Client: The target is a zinc finger protein from Micromonosporaceae.

Target sequence: MTNGANTPAGDRPYRQDPVLGWGDDVASWPWEPWLEHEVQLGWRKAGNCPYCEHPMTVHQTRQRYTSSVEWKHAQCNCGYPHEGRPTDEPVKGCGQQADIRAAAS

Starting binder: GSYDLNIVIREVGNKVVIDIDTKKGDRYMMIFDKDKGLIDDSYYGNKKIMKELIKNVKDLVKKMKGKKVDEKKIKKKIRKVFKELNQ

This is the structural model for those sequences.
Amino acid sequence: MTNGANTPAGDRPYRQDPVLGWGDDVASWPWEPWLEHEVQLGWRKAGNCPYCEHPMTVHQTRQRYTSSVEWKHAQCNCGYPHEGRPTDEPVKGCGQQADIRAAAS
Amino acid sequence: GSYDLNIVIREVGNKVVIDIDTKKGDRYMMIFDKDKGLIDDSYYGNKKIMKELIKNVKDLVKKMKGKKVDEKKIKKKIRKVFKELNQ
């Protein structure tokens, strides 16, 4: 058995310290209309987390409450286990997060 | 006044979307499915507040399964969370 040399994707531990380029990679994914029952609730992007490689999403609602809505806080929400994630962590991902440019209105 | 929150709630089908902005620019967003619970969230602000919001609002939305959400009750709970965490 060679399990020690071949770590499955997504076995990386929970890590809040940002890895280089994480935000830029997530920011590069296209924003697409987010629809529920043919109602556009905002914008959505999806891709594989640049750290844990699990699928993740980012949602932005249509509403503008702050004057700029220039930046959107994105967090990995992949839902997979990551060693060291606190059990009370509300966002169930790998711990990676960044501010990215918000969807254009 | 009462923590200067702008709270907008949208119900579409079985989904409930909650957006919260504070005067100082913090933002909290939660998306619930009345059957499945929390399906997405994000925030720019205080993580402890995000955790308490999810905890307190999740139970309320679940109790509203099968009927139109009571926005006033949800907003009241949200304002209570901010008040208790001194924001």

Consultant: All structures and binding effects here are model predictions, so experiments might show something different.

Client: The first trial is K15H. What happens?

Consultant: Predicted binding is reduced. Lys15, on the binder's second strand, forms a salt bridge with target Glu36. Histidine is shorter and mostly uncharged, so it probably cannot keep that pairing, though the variant has no reliable pose to confirm this.

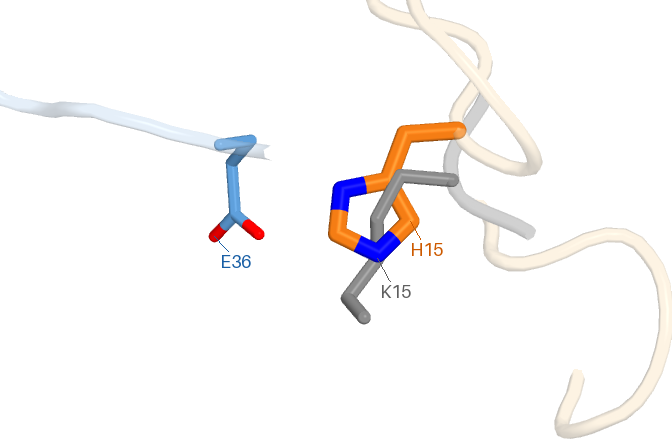
K15H beside target Glu36, with the old side chain in gray, the new one in orange and target residues in blue. Only one of the repeated predictions is pictured each time, with dashes for its possible hydrogen bonds; some don't hold up in repeat predictions, and the text doesn't count them.

Client: What about R10L, on the first strand?

Consultant: It is predicted to bind more weakly. Binder Arg10 rests against target Leu41. Another leucine might seem a natural partner, but the complex becomes uncertain, and the contacts offer no explanation.

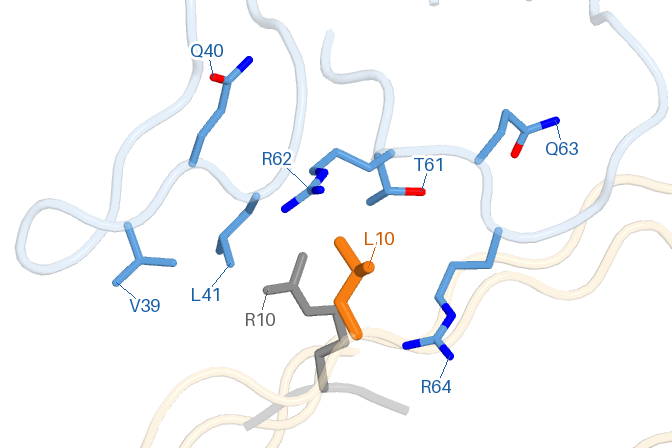
R10L near target Val39, Leu41 and Gln63.

Client: And D21P?

Consultant: Predicted affinity is lower. Binder Asp21, on the second strand, lies against target Tyr65, while the variant cannot be placed reliably. Proline lacks a backbone amide hydrogen and restricts the chain, so it may disturb the strand.

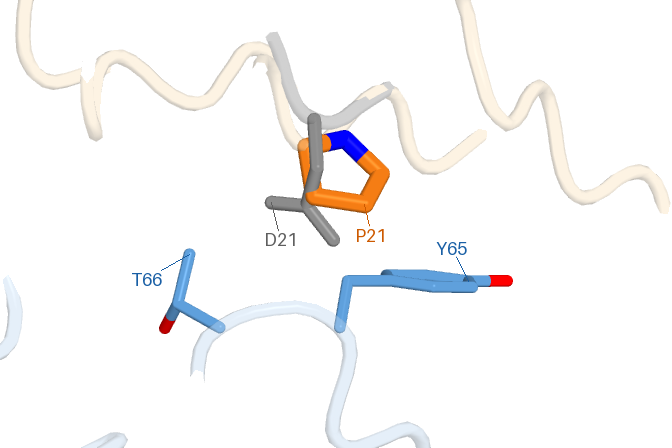
D21P overlaid on the parent pose, near target Tyr65 and Thr66.

Client: How does M29L fare?

Consultant: The predicted effect is negative. Met29, on the binder's third strand, contacts target His59, and with leucine no clear binding mode emerges. A branched side chain may fit here less easily than flexible methionine.

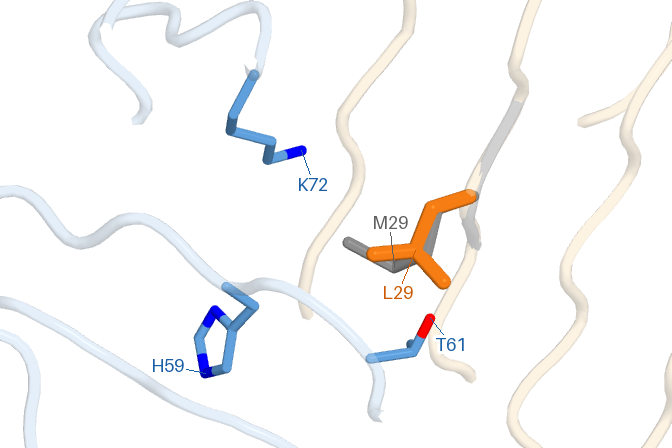
M29L overlaid on the parent pose, near target His59, Thr61 and Lys72.

Client: What does D21I do?

Consultant: Predicted binding is essentially unchanged, so the starting binder remains the parent sequence. Isoleucine meets target Tyr65 as aspartate does. Binder Asn6 gains a hydrogen bond to that tyrosine and binder Val17 reaches target Thr61, without a net benefit. The charge at position 21 appears dispensable.

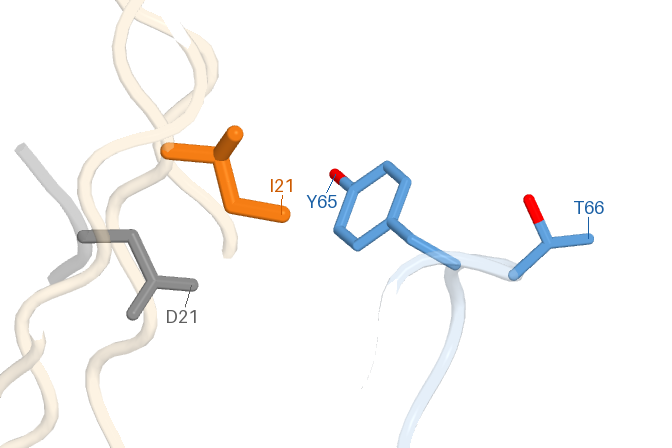
D21I beside target Tyr65 and Thr66.

Client: What about R10T?

Consultant: This variant is predicted to bind more tightly and becomes the parent sequence. Threonine only grazes target Leu41, where arginine makes fuller contact, and binder Val17 gains contact with target Thr61. That gain also appears with D21I, so it is unlikely to be the whole explanation. Threonine favors strands more than arginine or leucine does, which may help.

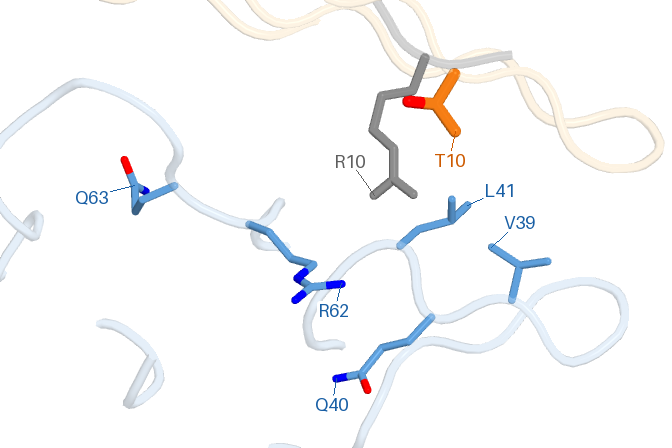
R10T near target Val39, Leu41 and Gln63.

Client: And S42D, on the fourth strand?

Consultant: Predicted affinity is much higher, and the substitution joins R10T in the parent sequence. Binder Ser42 hydrogen-bonds to target Lys72, whereas aspartate lies against target His73 and hydrogen-bonds to its backbone. A carboxylate is a good acceptor for a backbone amide, and the neighboring lysine probably suits its negative charge.

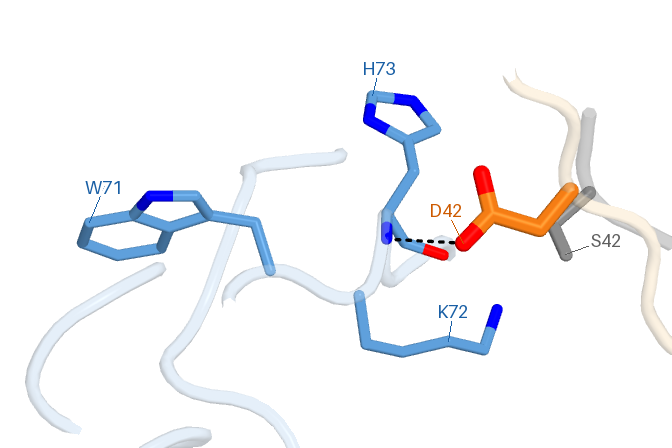
S42D beside target Trp71, Lys72 and His73.

Client: What comes of D21N+Y44K?

Consultant: Predicted binding is improved, and both substitutions enter the parent sequence. Binder Asn21 gives up the contact with target Tyr65, while position 44 has no lasting contact in either the parent or the variant. The contacts do not explain the gain, and neither substitution can be credited alone.

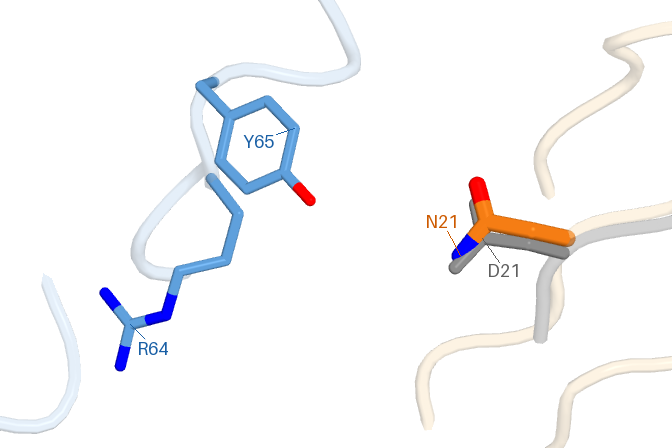
D21N near target Arg64 and Tyr65.

Client: How does D42V compare with that parent?

Consultant: It is predicted to bind far more weakly. Binder Asp42 sits against target Lys72 and His73, bonding to the latter's backbone. Valine's side chain cannot hydrogen-bond, which may be why no dependable pose remains.

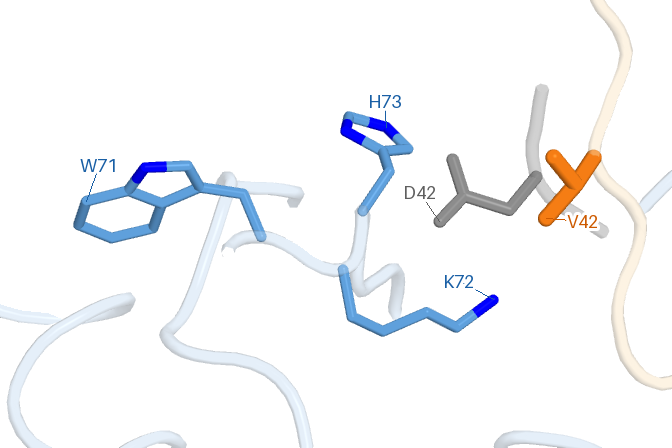
D42V beside target Trp71, Lys72 and His73.

Client: And D42S, back to serine?

Consultant: The predicted effect is strongly negative. Serine only brushes target Lys72, and the bond to the target His73 backbone is gone. Polarity alone seems insufficient without aspartate's reach and charge.

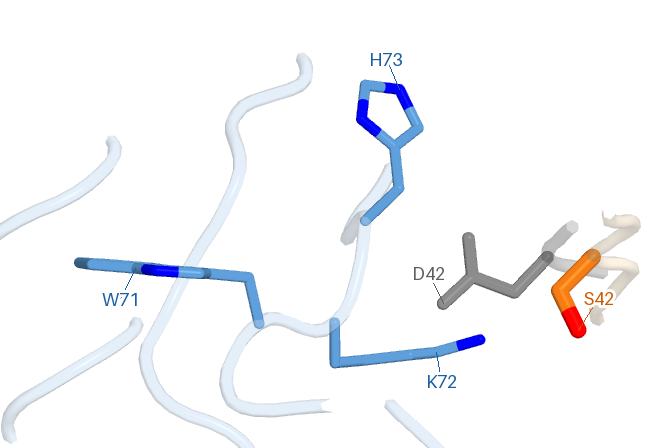
D42S beside target Trp71, Lys72 and His73.

Client: What happens with V12D+D40V?

Consultant: Predicted binding is greatly reduced. Binder Val12 nestles among target Glu36, His37, Val39 and Leu41. Binder Asp40 hydrogen-bonds to the target His59 backbone and forms a salt bridge with target Lys72. The variant's placement is uncertain, but either change could hurt: one puts an acid beside a glutamate and hydrophobic residues, and the other removes a well-paired acid.

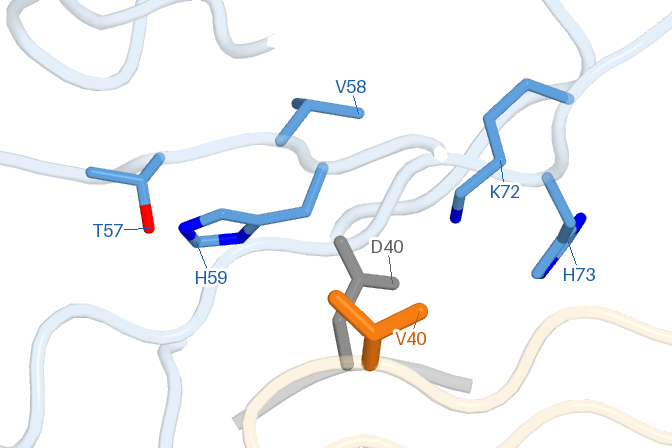
D40V overlaid on the parent pose, near target His59 and Lys72.

Client: And D40G+M64D?

Consultant: Predicted affinity is much lower. Glycine loses both interactions of binder Asp40, and binder Asp41 loses its hydrogen bond to target Gln75. Binder Asp42 picks up a salt bridge with target Lys72, apparently too little to compensate. Position 64, on the binder's helix, has no stable target contact either way, but an acid there could unsettle the fold, so the cause is not isolated.

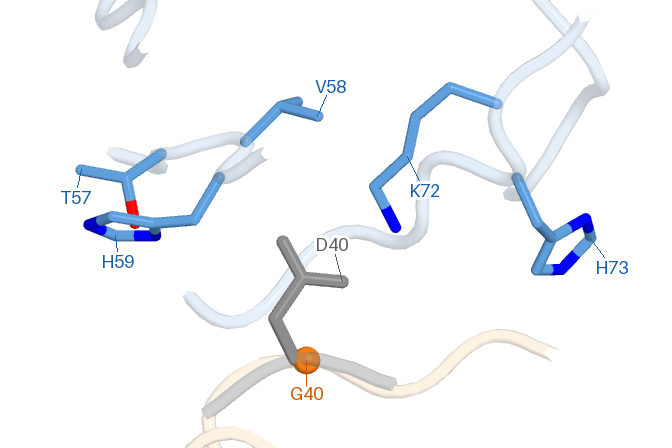
D40G near target His59, Lys72 and His73.

Client: What does I39H do?

Consultant: It is predicted to diminish binding sharply. Binder Ile39 hydrogen-bonds through its backbone to target Asn77. Histidine keeps that bond, adds one to target Thr57 and leans on target His59, so the contacts do not account for the loss. Perhaps isoleucine supports the fourth strand better.

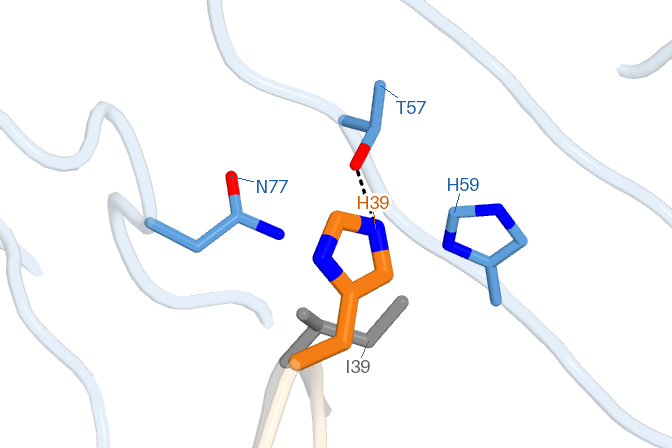
I39H beside target Thr57, His59 and Asn77.

Client: How about V12M?

Consultant: This variant is predicted to bind much more weakly. Binder Val12 fits against the target patch around Val39 and Leu41, whereas methionine leaves the pose unresolved. The site probably has room for only a compact hydrophobic side chain.

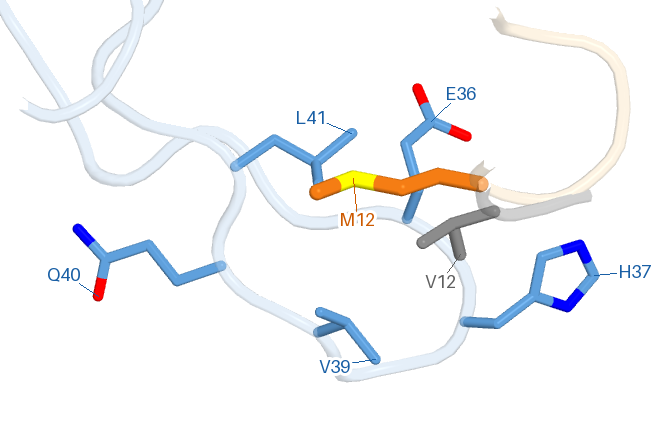
V12M overlaid on the parent pose, near target Glu36, His37, Val39 and Leu41.

Client: And T10L?

Consultant: Predicted binding is reduced. Like threonine, leucine only skims target Leu41, and it adds a faint contact with target Arg64. Leucine trails both arginine and threonine here, suggesting that extra hydrophobicity earns little at this position.

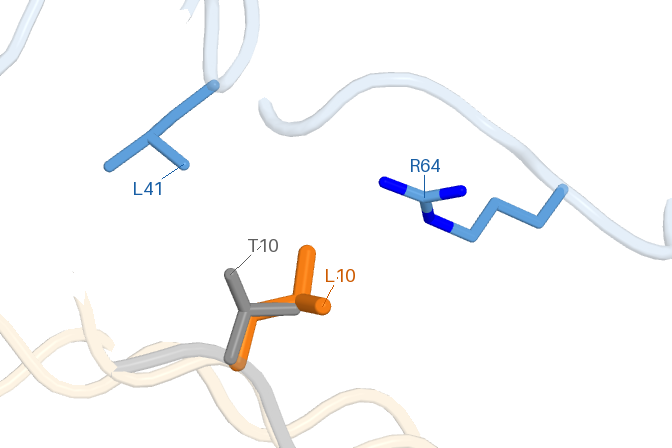
T10L near target Leu41 and Arg64.

Client: What is the result of V12M+D40I?

Consultant: Predicted affinity is far lower, and no trustworthy pose emerges. Isoleucine cannot reproduce binder Asp40's polar bonds to target His59 and Lys72. However, V12M alone already causes a large predicted loss, so the cost of D40I is unknown.

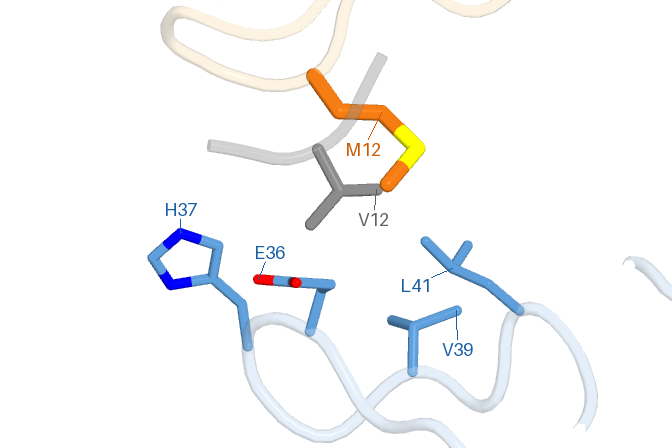
V12M beside target Glu36, His37, Val39 and Leu41.

Client: What about R27K, on the third strand?

Consultant: The predicted effect is large and negative. Binder Arg27 makes only glancing contact with target Gln63, yet with lysine the binder has no convincing placement. So light a contact does not explain the result, but positive charge alone seems insufficient.

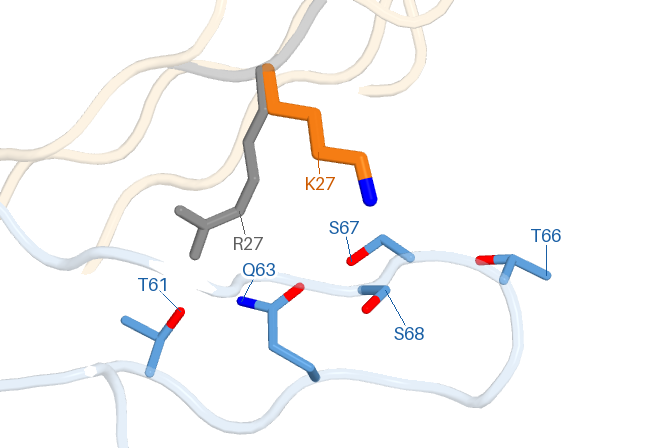
R27K overlaid on the parent pose, near target Thr61, Gln63 and Thr66.

Client: How does D41L+D42Q fare?

Consultant: The pair is predicted to diminish binding. Binder position 41 trades its hydrogen bond to target Gln75 for contact with target Pro90 and Val91. Binder Gln42 bonds to target Lys72 in place of the His73 backbone.

The binder also shifts: its Arg27 forms a salt bridge with target Asp99, its Met29 meets target His59, and its Asp40 bonds to target Asn77. Meanwhile, its Met29 and Ile31 leave target Thr61, and its Leu38 leaves target Pro90. The new contacts may partly offset the losses, but the two substitutions cannot be judged separately.

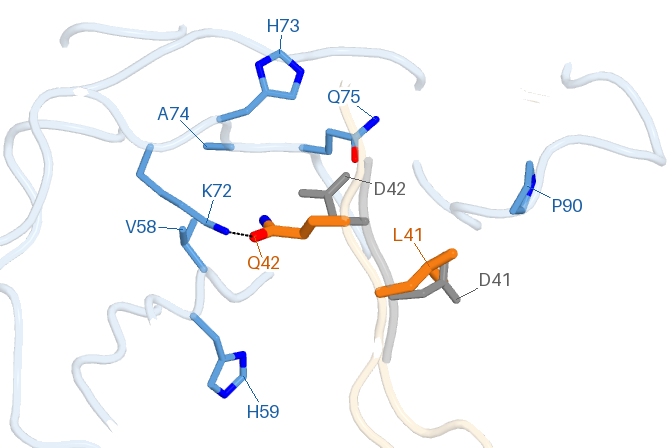
D41L+D42Q with the parent binder overlaid on the new pose, near target Lys72, His73, Gln75 and Pro90.

Client: And R27Q?

Consultant: Predicted binding is greatly reduced. Where arginine hardly reaches target Gln63, glutamine lies against target Tyr65 and Thr66 and bonds to the latter's backbone. Binder Asp40 also gains packing against target His59. However, binder Val17 loses contact with target Thr61, and hydrogen bonds disappear from binder Asp19 to target Thr61 and from binder Asp41 to target Gln75. The local gains seem to come at the expense of more valuable contacts.

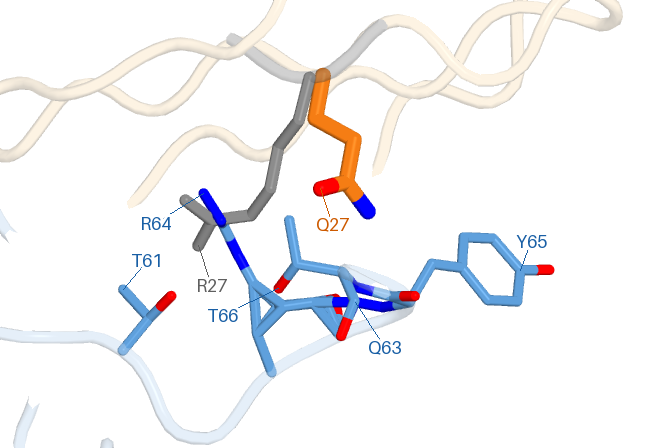
R27Q near target Thr61, Gln63, Tyr65 and Thr66.

Client: Which design is best overall?

Consultant: The one carrying R10T+D21N+S42D+Y44K. It is predicted to bind far more tightly than the starting binder, with a confidently modelled interface.

Its sequence: GSYDLNIVITEVGNKVVIDINTKKGDRYMMIFDKDKGLIDDDYKGNKKIMKELIKNVKDLVKKMKGKKVDEKKIKKKIRKVFKELNQ

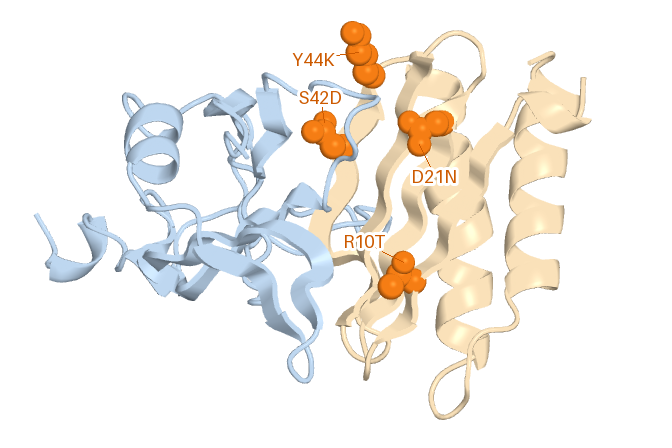
The whole final complex, with the target in pale blue, the binder in pale orange and side chains that differ from the start as orange spheres.

Client: What does this target want from a binder?

Consultant: The predictions favor an acidic fourth strand. The clearest case is binder Asp42, bonded to the target His73 backbone. Binder Asp40 engages target His59 and Lys72, and binder Asp41 engages target Gln75, although their support comes only from paired substitutions.

They also favor compact, hydrophobic binder Val12 against target Val39 and Leu41, and positive binder Lys15 beside target Glu36. Around target Trp34, His59 and Thr61, binder Val17, Met29 and Ile31 supply nonpolar packing, and binder Asp19 adds a hydrogen bond. Binder Thr10, Arg27 and Ile39 are preferred despite little side-chain contact with the target.

The predictions argue against serine or valine at binder position 42, a longer side chain at 12, leucine at 10 or 29, histidine at 15 or 39, proline at 21, and lysine or glutamine at 27. They also caution against adding contacts at the cost of those with target Thr61, His73 and Gln75.